# Fitting an antibody Fv to an Aneurinibacillus helix-turn-helix regulator

The starting design was an antibody Fv that sat mainly along one helix of a helix-turn-helix transcriptional regulator from Aneurinibacillus. All structures and outcomes here are model predictions, not experimental measurements.

Target: MNERMNERMYWKLLRVKKGIKIKQIAEHIGCSLSYLARYEKGVVDMIDKKVKGYREYIKQYEPTEK

Starting design: VH: QVQLVQSGAEVKKPGSSVKVSCKASGGTISNALISWVRQAPGQGLEWMGWILPSKRFPNYAQKFQGRVIITADESSNTAYMELNSLKSEDTAVYYCAKAPFQEEGDYSSYLDDYLDIWGQGTMVTVSS VL: DIVLTQTPLSLPVSLGDQASISCRSSQSLRHSNGNNYIHWYLQKPGQSPKLLIYKTSNRFSGVPDRFSGSGSGTDFTLKISRVEAEDLGVYFCSQLTETLRYTFGAGTKLELK

Predicted structure:
């Protein structure tokens, strides 16, 4: 099996590491929690605009200062 | 109570490959992120890569990209690190270590990234 | 990548001394849950590293209370209130980057004068 970084799994792990809930992103990009969860699993695809929004949300997310 | 037991020491010639095993007991590797970290004599710790065994998803340090292959076999509860094209500079003790990872259903996952359990280390000596 | 800078690299002590080891990160290590994800390991001579402190200040199971961790953001400290012979060795700080890669400080060797 060719070993390459799975882009969906990479972004999911980054989301999990940052503590970002699926609901936050689903609301931001305009889709259901179920749809986004299935996208992260590779069961469904998202259009490029939503994929970009999902990745930018995760990349730009900053924890709040205490 | 998880323990990580590694395969024994190896002596290798330059240009060859080595594959080190890391077997878990008292818990499953499916609930872990398994890292490989090496330490050359008298030196600090150098991270080589990790694998998420439940997803068969590895990530490598840039320095080792193309030379290292990290795999896992959930049925034998064992992770492996293979380092190719060995050089004398690869002489080191190789450690596996785990961090907690768990998925709960479709919407919940967590990763605590501290390395809570370390294997005993495997000395790999590369000499002509 | 996040660089962890440990100071000092060598810390000579007498038994019973107080010891303090610094780890500075090139970027904030604060997580959205309020924790700072910096961890400390001790490697005694001839042994594998062992987890000592996780998430800045939490002592791992079996770690004596003479060890304490503190700090926030980019500056973190490990303190030993009274050094014992079993505490000698090399201390490493570590974190997982936002590119999902581990980094380690260069280590601080705690040794007898």
């Amino acid at each position: 099996m060719n070993e390459r970084m799975n882009e969906r799994m990479y972004w999911k792990l980054l989301r999990v590491k940052k503590g970002i809930k699926i609901k936050q992103i689903a609301e931001h990009i305009g889709c259901s929690l179920s749809y986004l969860a299935r996208y992260e699993k590779g069961v469904v695809d998202m259009i490029d605009k939503k994929v970009k929004g999902y990745r930018e949300y995760i990349k730009q997310y900053e924890p709040t200062e205490k | 109570q998880v323990q990580l037991v590694q395969s024994g020491a190896e002596v290798k010639k330059p240009g060859s490959s080595v594959k080190v095993s890391c077997k878990a007991s008292g818990g499953t590797i499916s609930n872990a992120l398994i890292s490989w970290v090496r330490q050359a004599p008298g030196q600090g710790l150098e991270w080589m890569g990790w694998i998420l065994p439940s997803k068969r998803f590895p990530n490598y340090a840039q320095k080792f990209q193309g030379r290292v292959i990290i795999t896992a076999d959930e049925s034998s509860n064992t992770a492996y690190m293979e380092l190719n094209s060995l050089k004398s500079e690869d002489t080191a003790v190789y450690y596996c270590a785990k961090a907690p990872f768990q998925e709960e259903g479709d919407y919940s996952s967590y990763l605590d990234d501290y390395l809570d359990i370390w294997g005993q280390g495997t000395m790999v000596t590369v000499s002509s | 990548d996040i660089v962890l800078t440990q100071t000092p690299l060598s810390l000579p002590v007498s038994l019973g001394d107080q010891a303090s080891i610094s780890c500075r990160s090139s970027q904030s290590l604060r997580h959205s849950n309020g924790n700072n994800y910096i961890h400390w390991y001790l490697q005694k001579p001839g042994q594998s590293p062992k987890l000592l402190i996780y998430k800045t200040s939490n002592r791992f199971s079996g770690v004596p209370d003479r060890f304490s961790g503190s700090g926030s953001g980019t500056d973190f400290t490990l303190k030993i209130s009274r050094v014992e012979a079993e505490d000698l060795g090399v201390y490493f700080c570590s974190q997982l980057t936002e590119t999902l890669r581990y980094t380690f400080g260069a280590g601080t060797k705690l040794e007898l004068k």

H: and L: mark the binder's heavy and light chains, and unprefixed residues belong to the target. Numbering is sequential along each chain.

In CDR-H2, H:Trp50, H:Leu52 and H:Phe57 gathered around Leu13, joined by H:Phe101 from CDR-H3 and L:Leu100 from CDR-L3. Around this hydrophobic cluster, CDR-H3 made salt bridges from H:Glu103 to Lys12, H:Asp106 to Lys41 and H:Asp113 to Lys17.

## The cluster around Leu13

The variant H:Trp50Leu + L:Thr99Asp + L:Leu100Val was predicted to bind worse than the start. H:Trp50 had rested against Leu13, L:Leu100 had covered Tyr10, Leu13, Leu14 and Lys17, and L:Thr99 had grazed Tyr10. No reliable pose emerged. Smaller side chains may have left the cluster underfilled, though the added charge could also have mattered.

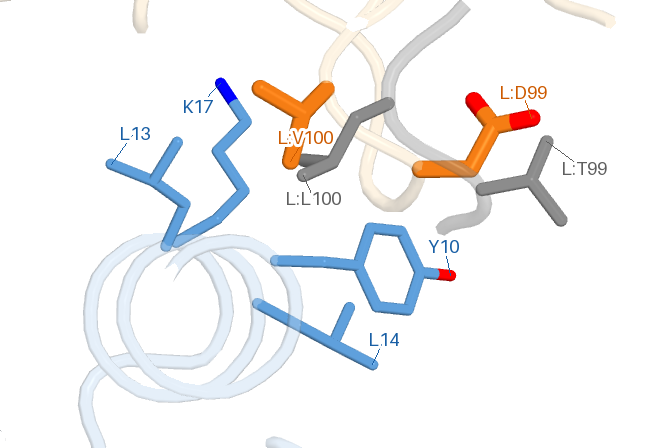
L:Leu100Val and L:Thr99Asp, with old side chains in gray, new ones in orange and target Tyr10, Leu13, Leu14 and Lys17 in blue. These views use one predicted model apiece and draw its polar contacts as dashes; some don't hold up in repeat predictions, and the text doesn't count them.

H:Leu52Phe + H:Lys55Met + L:Leu100Val was inferior to the start by the score. H:Lys55 had lain against Met9, close to the likewise positive Lys12, so a neutral methionine looked reasonable. However, the other swaps enlarged one partner of Leu13 and shortened another. With the placement uncertain, their effects could not be separated.

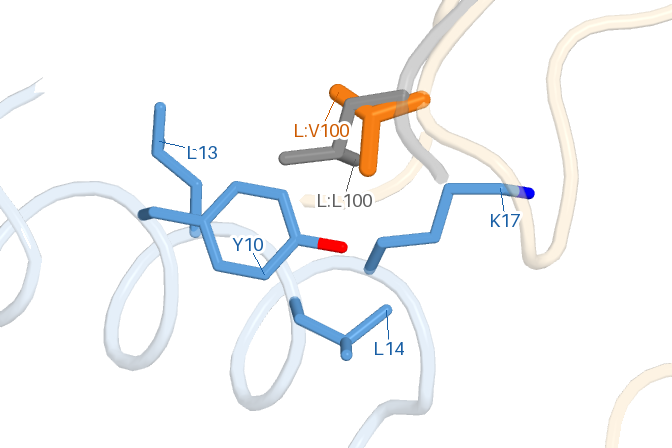
L:Leu100Val overlaid on the earlier pose, beside Tyr10, Leu13, Leu14 and Lys17.

## Lys12 and the light-chain rim

With H:Glu103Gln + L:His31Trp + L:Ser32Tyr, predicted binding was worse than at the start. Glutamine removed the charge that had paired with Lys12. In CDR-L1, large aromatics replaced a histidine skimming Val16, Lys17 and Gly19 and a serine skimming Gly19 and Pro63. Lost attraction or crowding could have been responsible, but there was no dependable structure to check.

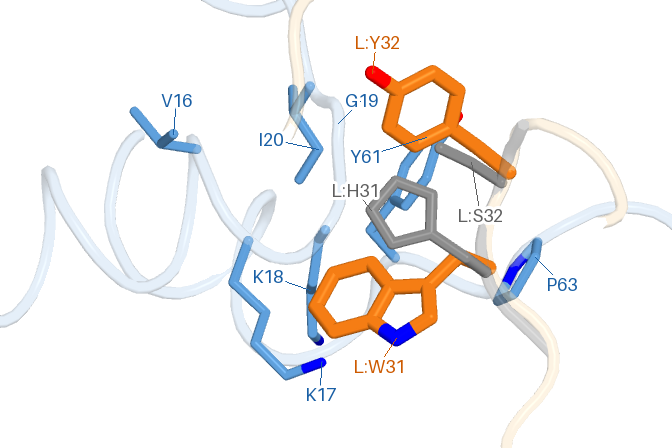
L:Ser32Tyr and L:His31Trp overlaid on the earlier pose, near Val16 through Ile20, Tyr61 and Pro63.

L:His31Lys + L:Glu98Leu + L:Thr99Asp was predicted to bind worse than the start. The original residues made only light contacts: L:His31 around Lys17, L:Glu98 with Tyr10, Leu14 and Lys18, and L:Thr99 with Tyr10. The variant's pose was unresolved. Adding a lysine and removing a glutamate near the target's lysines may have been unfavorable.

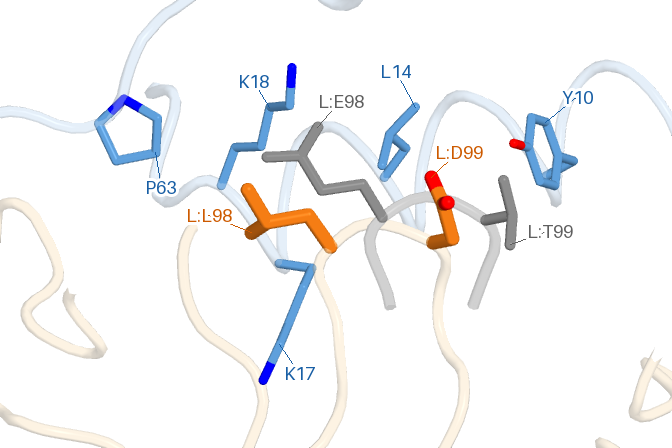
L:Glu98Leu and L:Thr99Asp with Tyr10, Leu14, Lys17, Lys18 and Pro63.

## CDR-H3 and its salt bridges

H:Tyr107His left the score about level, so the start remained the best design so far. Tyrosine had leaned on Ala37, whereas histidine met Leu33, and elsewhere L:His31 gained contact with Lys18. The smaller ring apparently traded one modest contact for another.

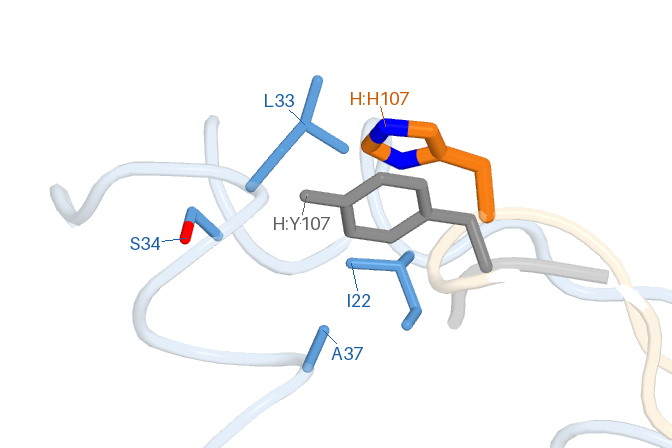
H:Tyr107His with Ile22, Leu33, Ser34 and Ala37.

H:Asp106Asn was predicted to bind about as well as the start and was not kept. Aspartate had pressed against Lys41 and formed a salt bridge, while the neutral amide only brushed Ala37 and Lys41. That bridge seemed to contribute little, as often happens when water competes for the charges.

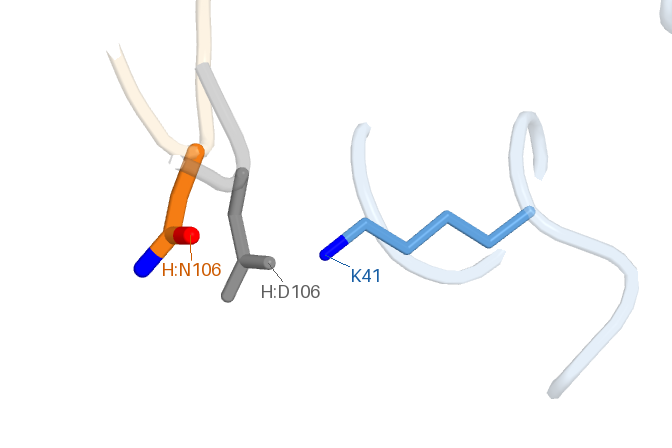
H:Asp106Asn beside Lys41.

H:Asp113Thr came out inferior to the start by the score. Neutral threonine could not replace the salt bridge to Lys17, and no convincing pose was found. As a lone swap, it suggested that this charge pair mattered more than the one at Lys41, perhaps because Lys17 also engaged CDR-L3.

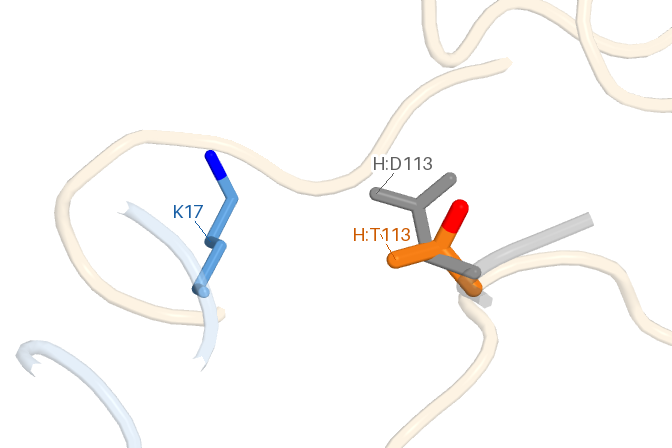
H:Asp113Thr beside Lys17.

## CDR-L1 and the Glu62 loop

L:Asn33Gln was predicted to bind far better and became the best design so far. Asparagine had made no consistent target contact, and glutamine, one methylene longer, just reached Glu62. The pose shifted: H:Tyr107 picked up Ser34, while H:Phe57 lost Tyr10 and L:Leu100 lost Lys17. So faint a new contact did not explain the large gain, which may have reflected the overall repositioning.

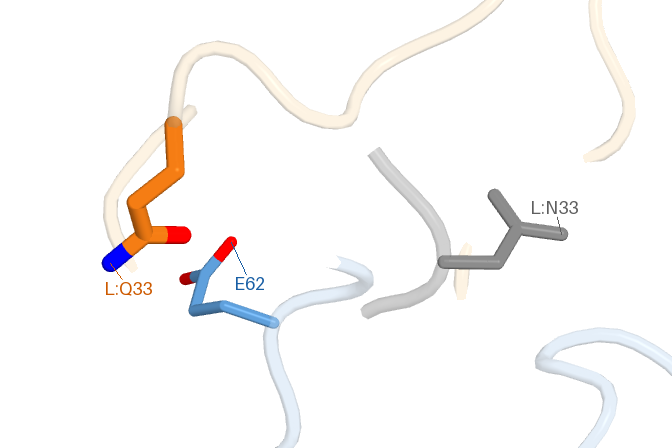
L:Asn33Gln near Glu62, with the old binder overlaid on the new pose.

H:Lys55Glu + L:Gln33Asn + L:Thr99Ser was far inferior to that design by the score. Glutamate might have complemented Lys12, and serine only trimmed a residue grazing Tyr10, yet the complex could not be placed reliably. Undoing the glutamine near Glu62 could by itself have explained the drop, so this said little about an acid at H:55.

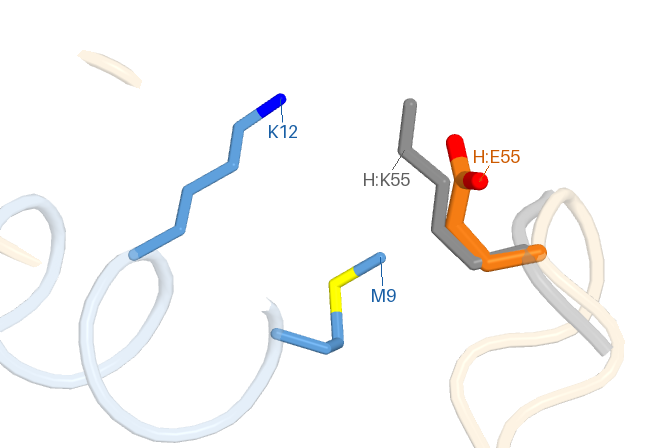
H:Lys55Glu overlaid on the earlier pose, beside Met9 and Lys12.

## The helix from Tyr10 to Lys17

For H:Leu52Ser + L:Tyr37Arg + L:Leu96Gly, predicted binding was far worse than for the L:Gln33 design. H:Leu52 had contacted Leu13, L:Tyr37 had just reached Lys66, and L:Leu96 had lain against Lys17 while hydrogen-bonding to it through the backbone. No clear pose remained. Glycine keeps a backbone but adds flexibility, and losing both leucines plausibly stripped away useful nonpolar surface.

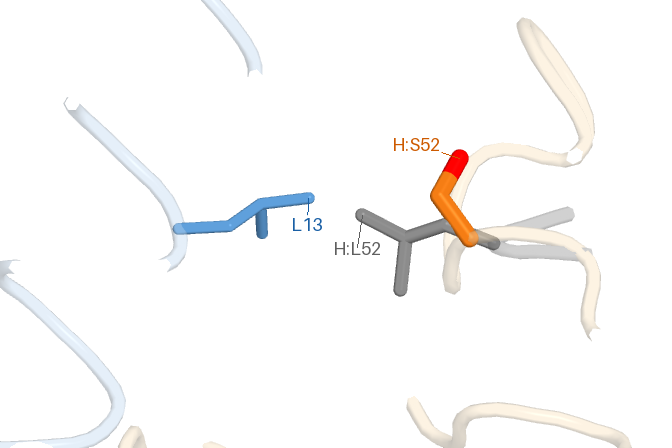
H:Leu52Ser overlaid on the earlier pose, beside Leu13.

H:Leu111Arg + H:Asp113Leu + L:Thr97Val proved far inferior by the score to the best design so far. H:Leu111 had lightly touched Val16 and Lys17, and L:Thr97 had skimmed Lys17. The new geometry was uncertain, but removing that lysine's acidic partner while adding arginine nearby could have turned attraction into repulsion.

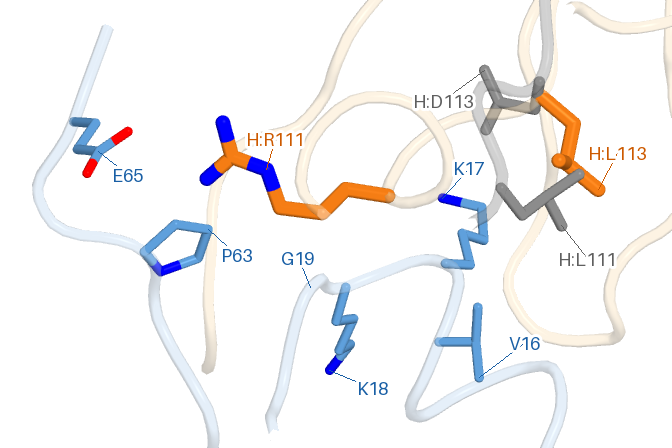
H:Leu111Arg and H:Asp113Leu overlaid on the earlier pose, with Val16 through Gly19, Pro63 and Glu65.

H:Leu52Ser + H:Glu103Arg + L:Asn35Tyr was predicted to bind far worse than the L:Gln33 design. It put a small polar residue where leucine had met Leu13, reversed the charge facing Lys12, and enlarged a CDR-L1 residue resting on Pro63. Any of these could have hurt, and no trustworthy pose distinguished them.

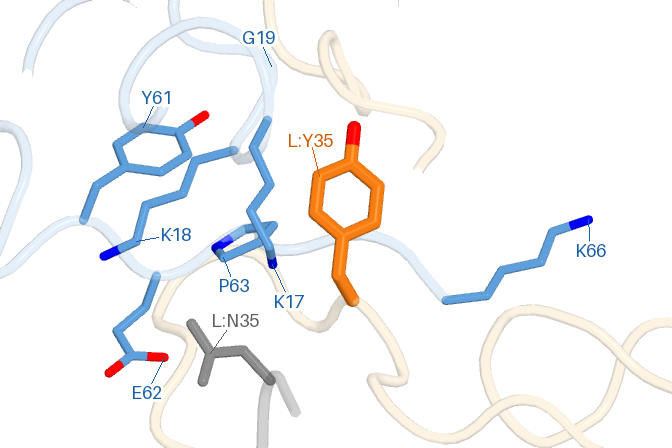
L:Asn35Tyr overlaid on the earlier pose, near Lys17 through Gly19, Tyr61 through Pro63, and Lys66.

H:Glu103Met + H:Asp113Asn + L:Leu100Ile was, by the score, far inferior to the same design. The acids serving Lys12 and Lys17 were both neutralized, and the leucine over Tyr10, Leu13 and Leu14 became a beta-branched isomer. The pose was unsettled. Lost charge pairing would fit the H:Asp113Thr result, although the altered shape may have contributed.

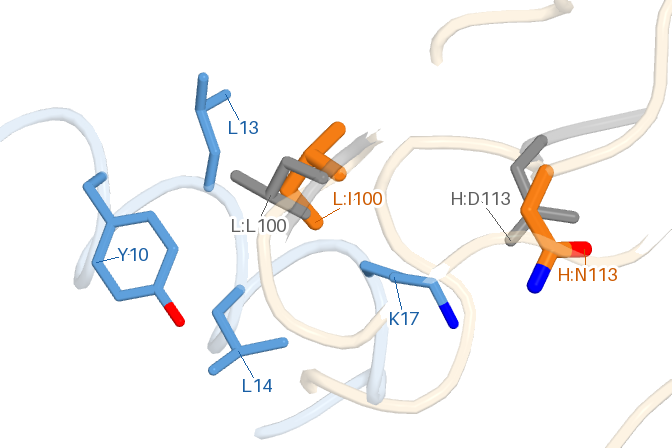
L:Leu100Ile and H:Asp113Asn overlaid on the earlier pose, with Tyr10, Leu13, Leu14 and Lys17.

## The flanks at Val16 and Met9

H:Tyr110Thr, in CDR-H3, was predicted to bind better and was carried forward with L:Gln33. Both tyrosine and threonine only grazed Val16, so the contacts did not explain the improvement. The smaller residue may have suited the loop's conformation.

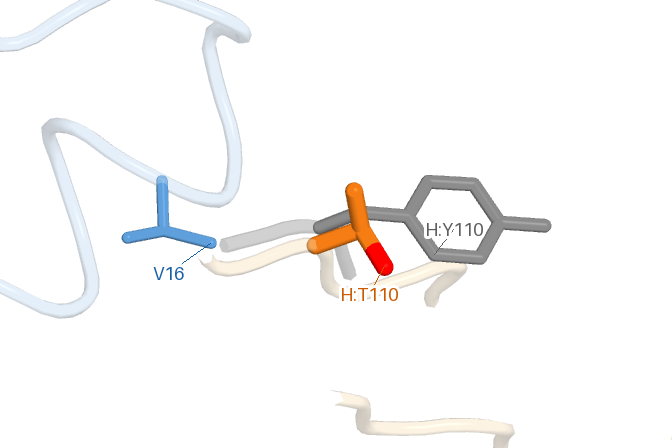
H:Tyr110Thr beside Val16.

H:Lys55Trp + L:Arg30Val + L:Thr97Asp was superior by the score to the H:Thr110 design, and all three swaps were kept. Tryptophan retained the Met9 contact, removed the positive charge beside Lys12, and spread across Lys12 and Leu13. H:Leu111 also settled against Leu13, while H:Phe57 left it.

A broad, neutral ring suits methionine, leucine and the hydrocarbon stem of lysine, but its contribution was not isolated. L:30 had no stable target contact before or after, and L:97 still only skimmed Lys17. All three swaps made the binder less positive, which may have helped against this lysine-rich surface.

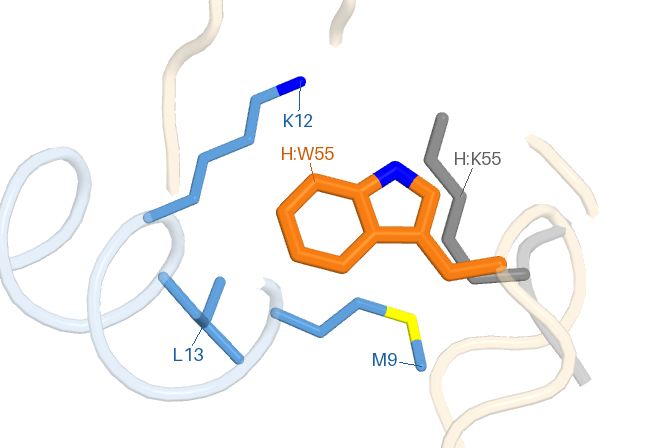
H:Lys55Trp with Met9, Lys12 and Leu13.

## The whole interface

The best design overall carried H:Lys55Trp + H:Tyr110Thr + L:Arg30Val + L:Asn33Gln + L:Thr97Asp. It was predicted to bind far better than the start, with a confidently modelled interface.

Final design: VH: QVQLVQSGAEVKKPGSSVKVSCKASGGTISNALISWVRQAPGQGLEWMGWILPSWRFPNYAQKFQGRVIITADESSNTAYMELNSLKSEDTAVYYCAKAPFQEEGDYSSTLDDYLDIWGQGTMVTVSS VL: DIVLTQTPLSLPVSLGDQASISCRSSQSLVHSQGNNYIHWYLQKPGQSPKLLIYKTSNRFSGVPDRFSGSGSGTDFTLKISRVEAEDLGVYFCSQLDETLRYTFGAGTKLELK

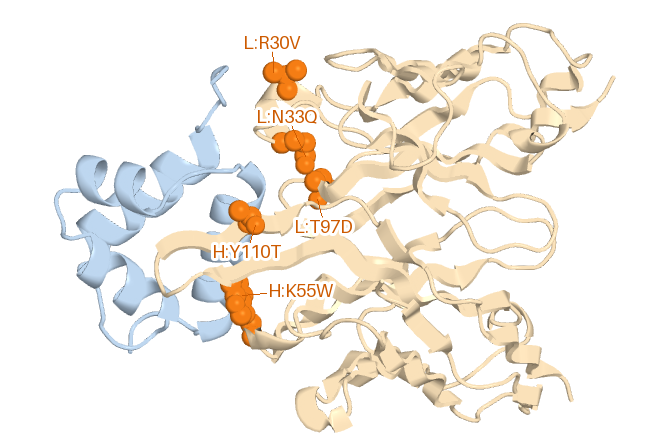
The final complex, with the target in pale blue, the binder in pale orange and side chains that differ from the start as orange spheres.

The predictions favor substantial hydrophobic side chains around Leu13: H:Trp50, H:Leu52, H:Trp55, H:Leu111 and L:Leu100, with H:Phe57 covering Asn6, Met9 and Tyr10. They also favor an acid at H:113 for Lys17 and, on evidence from combined swaps only, an acid at H:103 for Lys12 and leucine at L:96. At the margins, glutamine at L:33 and threonine at H:110 each helped in isolation, while H:106 tolerated asparagine and H:107 histidine.

The predictions argue against neutralizing H:Asp113 and, less directly, against shrinking the side chains around Leu13 or adding positive charge near Lys12 and Lys17.